Client: Which surface does this antibody Fv cover on its target, a carbohydrate-binding module family 52 protein from Pleosporales?

The target: MKLLAILSALPFLAAAEDLVWCGNARYYPSKYTCFDGFLCPKTNGEVYLKCGTACYSTRTYYCDSNQQLQIYKPGPEPILYCGGQPYYPSKYACYDTNFLCPILNGSPTLRCDKACYNPNEYSCVNGKLSKPT

The starting design: VH: DVQLQESGPSLVKPSQTLSLTCSVTGDSITYGFWSWIRKFPGNRLEYMGYVLNDERTFYNPSLKSRISITRDTSKNQYYLDLNSVTTEDTATYYCANQYFDYWGQGTLVTVSA VL: DIVLTQSPATLSVTPGNSVSLSCRASQSVDEELHWYQQKSHESPRLLIKYASYRESGIPSRFRGRGRGTRFRLSINSVETEDFGMYFCQQSHSELITFGGGTKLEIK

Co-folded model of the target and the binder:
């Protein structure tokens, strides 16, 4: 494949994942997710989301409409609103106050421009999906 | 989809330990809250407690450390142990998922000499 | 402990008529009050969550309302399958509690 030949010829390790800016920091998209200048880790295949000033696992916590981190407790699931759209936090995550992406098999999907994507298959760089290494 | 089923003895003698198993299919118990609830004769429901994904627990204070809730994720089962039972522990025991939208069928446990 | 008091204890009704069940909390539970139906020899079935939101698959004749300490479950045009026990449950405190129940029976 032509890409393999190009990669082997570049002194910049084109086979290695490129660093991307998130605010004033650079990060590997395979290791972190950028939320408007804020970095949250990807750990053991689990993507952490941002709520206020914290990163959280959607398996244990949810982010309420006031950007307050809430721990799940036993009992019926709360109903939240994303741009007026009702949703259950176990089924969706709300981005940018008005954009729902599904949580599939306990794993969140992320927003890229007008689409939702699987962060284990893609990364979002400058509003465009790209396939990580 | 999600199904819970209680199993264990239907008769337990006073002062013994009541031990029940909840078998879960259609969902993994690795995450979330997994609960035990009981219903006494006369239709009073009592929340007994839960086990959480990192094996932290909560127990109803009325059970005064007689209770233990544990899990085995490799079998996708969680367990209730209630020590030093009396006839007042006669009840139908239910297991329920995190959201209380799925319950087991319930198992009647009678405490009698 | 948050005590939930349900009234009446028994409610007799002719099918086709409407009823209202009451649940009162000993302190505010905001909207964290839920309703369950339990028929003979069955497990509890979640009907209404957060005072007013019907669970998926629950007929629209079931309606909940309330906030704070006073809650009601209404059943418009009761059907024969609606007879059984109804319980309220709060999840406001760490210790979940249930009401004593209302038995809905045929008149």

Consultant: Mainly a proline-rich loop, target Y72 to P78, along with strand residues I79 and Y81 and loop residues R59, Y88 and S90. I call binder residues heavy or light, numbered sequentially along each chain rather than by an antibody scheme. Every structure and binding outcome here is a computed prediction, not a measurement.

Client: What happens with heavy S35T and heavy F100Y?

Consultant: The design is a much poorer predicted binder, so the start remains the working design. Heavy F100 in CDR-H3 rests on target P74 and G75, while heavy S35 in CDR-H1 grazes P74. Both swaps add bulk and might crowd the loop, but no reliable pose emerges to show it.

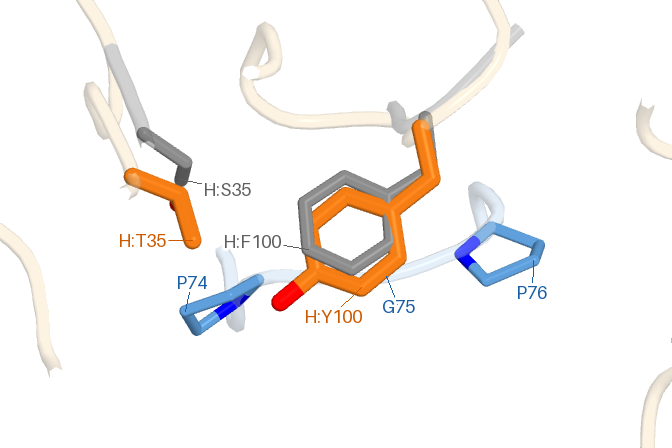
Heavy F100Y and S35T near target P74, G75 and P76, with old side chains gray, new ones orange and target residues blue. In every panel, a dashed line is a polar contact in that particular model; a bond that most other predictions lack is treated as absent in the text.

Client: And heavy F33Y with light Y50L?

Consultant: That gives a poorer predicted binder, and neither swap is kept. Heavy Y33 in CDR-H1 still lies against target Y72, K73 and P74, adding a hydrogen bond to the Y72 backbone. In CDR-L2, however, light Y50 covers target P76 to P78 and hydrogen-bonds to the P76 backbone, whereas leucine reaches only P78. That loss probably outweighs the gain.

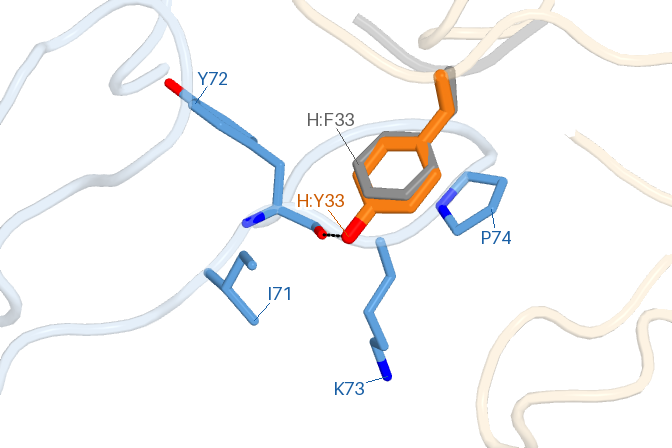
Heavy F33Y beside target Y72, K73 and P74.

Client: How about light Y50W and light S91L?

Consultant: A far poorer predicted binder results, and it is dropped. Tryptophan lacks the hydroxyl of light Y50, and leucine is much larger than light S91 in CDR-L3, which makes a backbone hydrogen bond with target K73. Either could spoil the fit, but the new contacts are too uncertain to read.

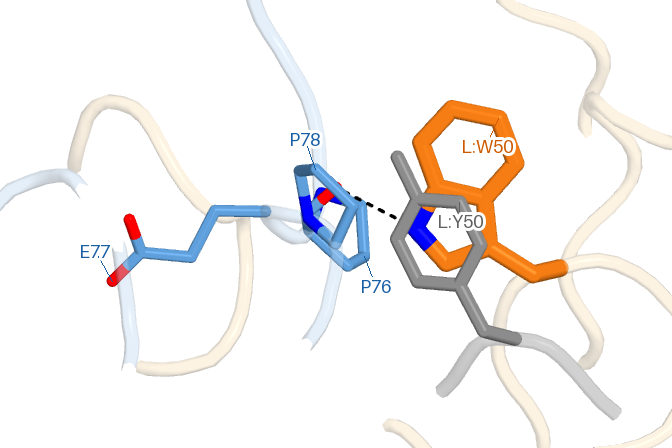
Light Y50W with target P76, E77 and P78.

Client: What do heavy Y99F and light I96L do?

Consultant: They make a better predicted binder, which becomes the working design. Heavy F99 in CDR-H3 keeps the tyrosine's contacts with target Y72, E77 and S90 and adds P76. Light L96 in CDR-L3 meets target P74 as isoleucine does, and light K49 now reaches target I79. The ring may settle better without its hydroxyl, though the two swaps cannot be separated.

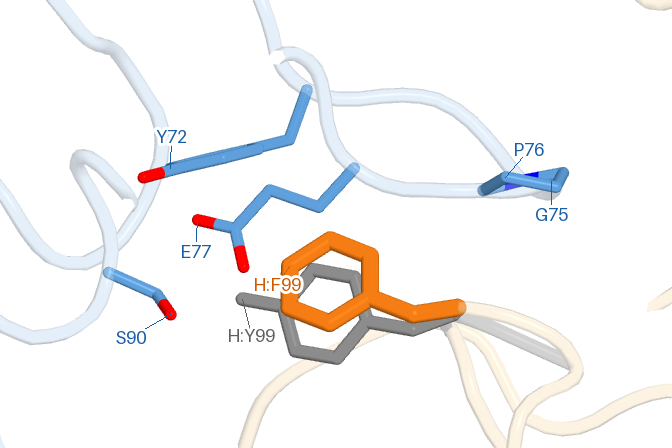
Heavy Y99F among target Y72, P76, E77 and S90.

Client: Suppose heavy F100Y comes with light E55N?

Consultant: It is about as good a predicted binder, so the working design stands. Either ring at heavy 100 touches target G75, and light 55 in CDR-L2 gives up only a faint contact with target Y88. Heavy Q98 loses its backbone bond to target G75, and light K49 its contact with target I79, so the contacts don't explain the tie. This tolerance does cast suspicion on heavy S35T in the first design.

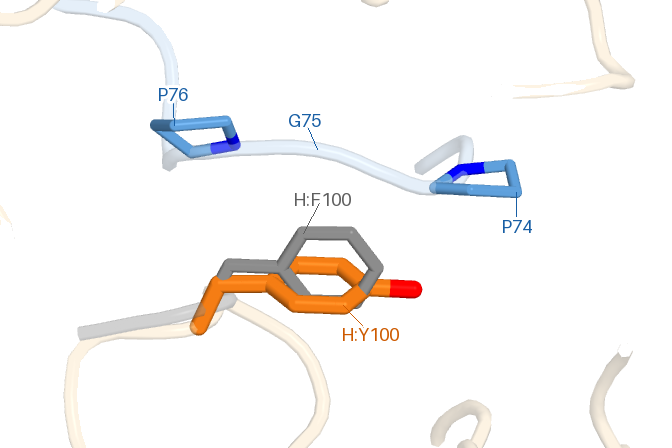
Heavy F100Y next to target P74, G75 and P76.

Client: What about heavy Y31F plus heavy F99I?

Consultant: This is a much poorer predicted binder and is set aside. Heavy 31 in CDR-H1 stays on target R59 and adds N105, but heavy I99 retains only target E77, losing Y72, P76 and S90. A short, branched side chain apparently cannot span the surface that a flat ring covers.

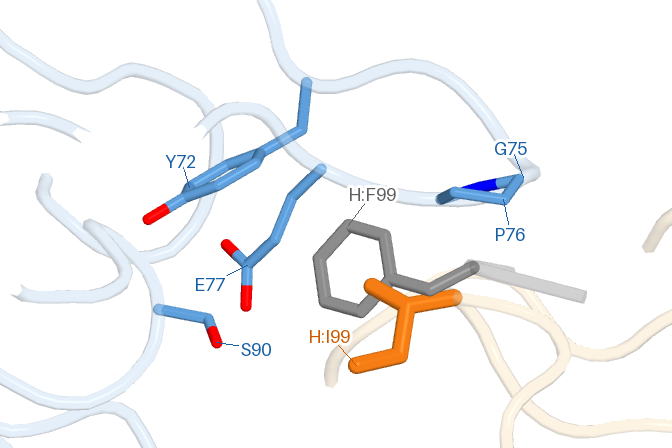
Heavy F99I with target Y72, P76, E77 and S90.

Client: And heavy F99Y with light Y50E?

Consultant: The pair yields a far poorer predicted binder, with no dependable pose, and is not kept. Heavy Y99 simply restores the starting residue, so light E50 is the likelier cause. It removes a ring from target P76 and P78 and would put a negative charge near target E77.

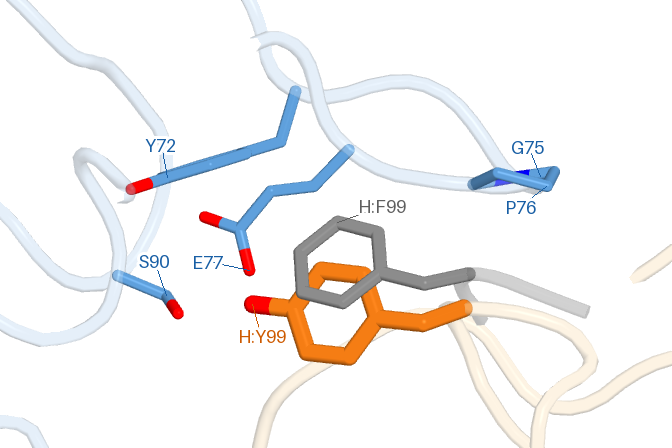
Heavy F99Y beside target Y72, P76, E77 and S90.

Client: How do heavy Q98Y and light H34L fare?

Consultant: They give a much poorer predicted binder, leaving the working design unchanged. Heavy Q98 in CDR-H3 bonds backbone to backbone with target G75, and light H34 in CDR-L1 sits against target P76. The new design cannot be placed reliably. A bulky tyrosine might displace that backbone, or leucine might fit the proline less well.

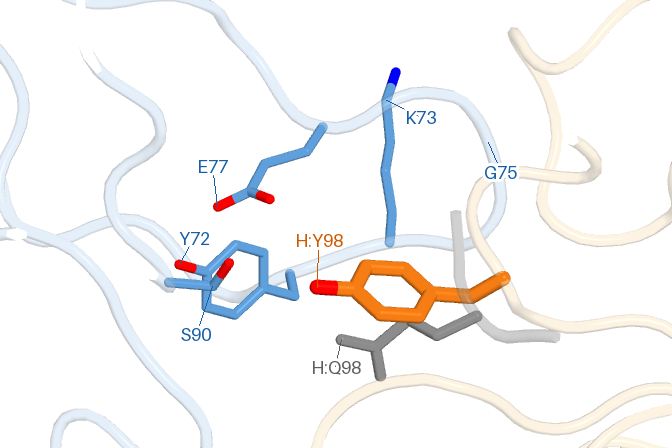
Heavy Q98Y near target Y72, K73, G75 and E77.

Client: What comes of heavy F33Y with light S91T?

Consultant: A better predicted binder, and both swaps join the working design. Heavy Y33 again keeps the ring contacts and adds a hydrogen bond to the target Y72 backbone. Light T91 preserves the backbone bond with target K73 and, one methyl larger, also touches G75. Both may contribute, and light Y50L now looks more clearly like the earlier liability.

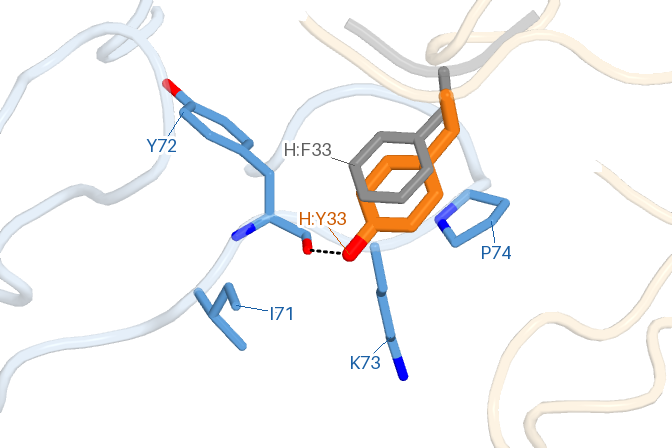
Heavy F33Y with target I71, Y72, K73 and P74.

Client: And light K49R together with light H92K?

Consultant: That design is a better predicted binder and takes over as the working design. At framework position light 49, both residues lie against target P76, I79 and Y88, but arginine hydrogen-bonds to the E77 backbone where lysine bonds to Y88. Light 92 in CDR-L3 only brushes target K73 either way, and light Y53 loses its bond to target Y81. Arginine's longer reach to the loop backbone is a plausible explanation, though it is not isolated.

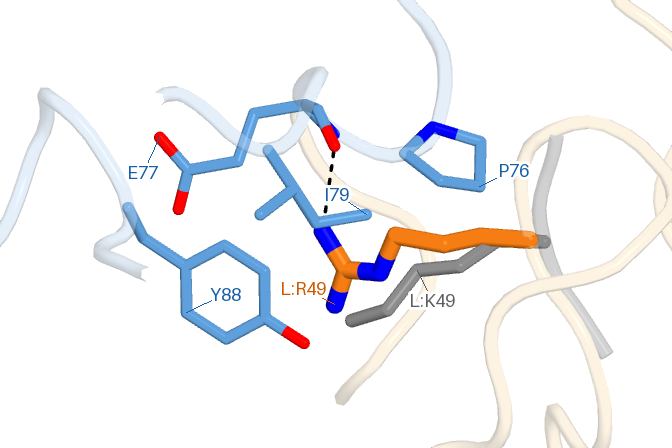
Light K49R among target P76, E77, I79 and Y88.

Client: What if heavy F99D accompanies heavy F100Y?

Consultant: The result is a poorer predicted binder, which is not kept. Heavy D99 bonds to the target G75 backbone, but loses Y72 and S90 and sits near the like charge of E77. Heavy Y100 moves from target P74 and G75 to Y88, S90 and K91. Heavy D27 gains a salt bridge to target K91, while heavy Q98 loses its bond to target G75 and light T91 its contact there. The new contacts seem not to repay the repulsion and lost packing.

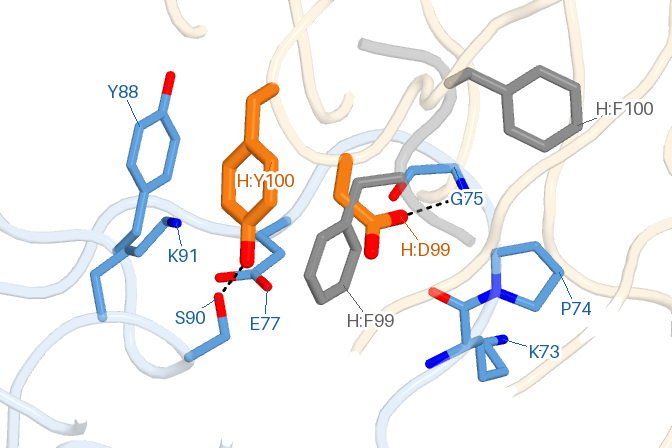
Heavy F99D and F100Y with target P74, G75, E77, Y88, S90 and K91.

Client: How about heavy Y33M and heavy Y50R?

Consultant: They produce a poorer predicted binder, so both tyrosines stay. Heavy M33 still touches target K73 and P74 but loses both the packing and the hydrogen bond at Y72, which may explain the decline. Heavy 50 in CDR-H2 meets target P74 with either side chain, although its new charge could also matter.

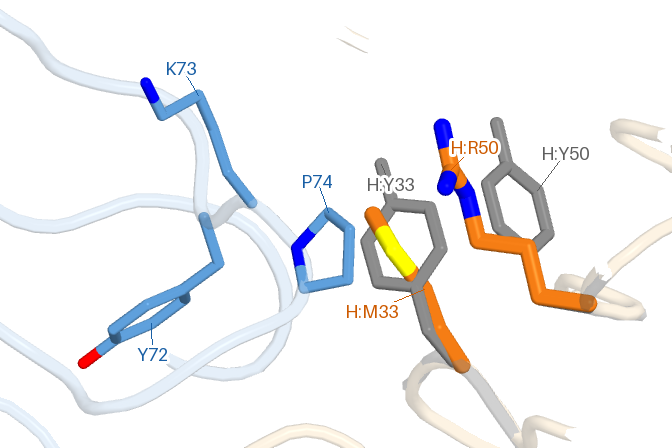
Heavy Y33M and Y50R beside target Y72, K73 and P74.

Client: And heavy Y33L with light Y50V?

Consultant: This one is a far poorer predicted binder and is discarded. Heavy L33 also loses target Y72. Light V50 touches target I79 instead of E77 and P78, with no bond to P76, and light R49 loses its bond to target E77. A few contacts appear elsewhere, including heavy Y47 on target P74, but they apparently cannot replace two tyrosines holding the loop's backbone.

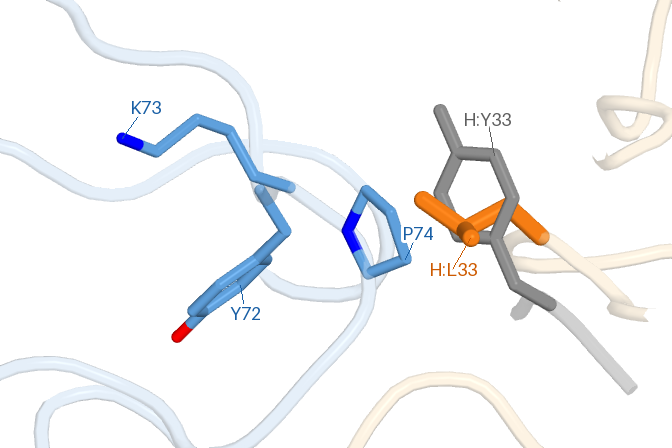
Heavy Y33L near target Y72, K73 and P74.

Client: What do light R49V and light Q89I give?

Consultant: A poorer predicted binder, so neither is carried forward. Light V49 keeps target P76 but seems too short for I79 and Y88, and its side chain cannot bond to the E77 backbone. Light 89 in CDR-L3 loses a marginal contact with target P76, and light T91 slips off target G75.

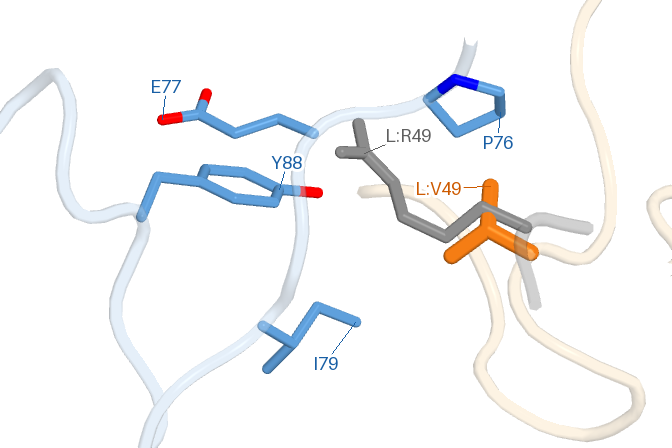
Light R49V with target P76, E77, I79 and Y88.

Client: Which design is best overall?

Consultant: The working design, carrying heavy F33Y and Y99F with light K49R, S91T, H92K and I96L. It is a far better predicted binder than the start, and its interface is modelled with confidence.

Its sequence: VH: DVQLQESGPSLVKPSQTLSLTCSVTGDSITYGYWSWIRKFPGNRLEYMGYVLNDERTFYNPSLKSRISITRDTSKNQYYLDLNSVTTEDTATYYCANQFFDYWGQGTLVTVSA VL: DIVLTQSPATLSVTPGNSVSLSCRASQSVDEELHWYQQKSHESPRLLIRYASYRESGIPSRFRGRGRGTRFRLSINSVETEDFGMYFCQQTKSELLTFGGGTKLEIK

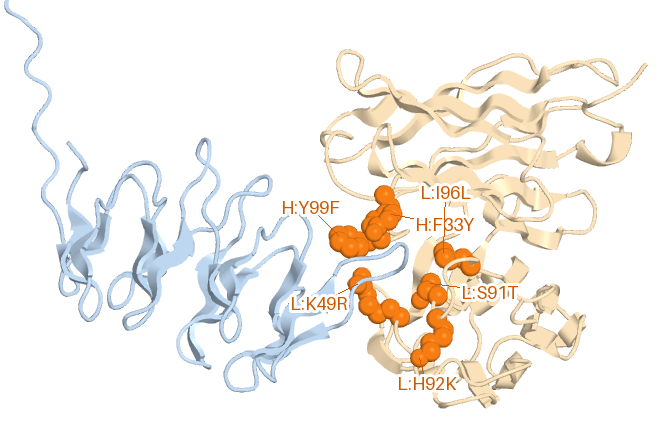
The whole final complex, with the target pale blue, the binder pale orange and side chains that differ from the start as orange spheres.

Client: So what does this target want from a binder?

Consultant: The predictions favor rings laid against the target's Y72 to P78 loop, with hydrogen bonds to its backbone. That means tyrosine at heavy 33 and light 50, phenylalanine at heavy 99, and a long donor such as arginine at light 49. They also favor a small residue such as threonine at light 91, and keeping heavy Q98 and light H34. Heavy Y50, heavy F100 and light L96 surround target P74, and light E32 pairs with target K73.

Because the swaps come in pairs, each preference is an inference. Still, the predictions argue against aliphatic replacements at heavy 33, heavy 99 or light 50, acidic residues near target E77, and much extra bulk close to the loop.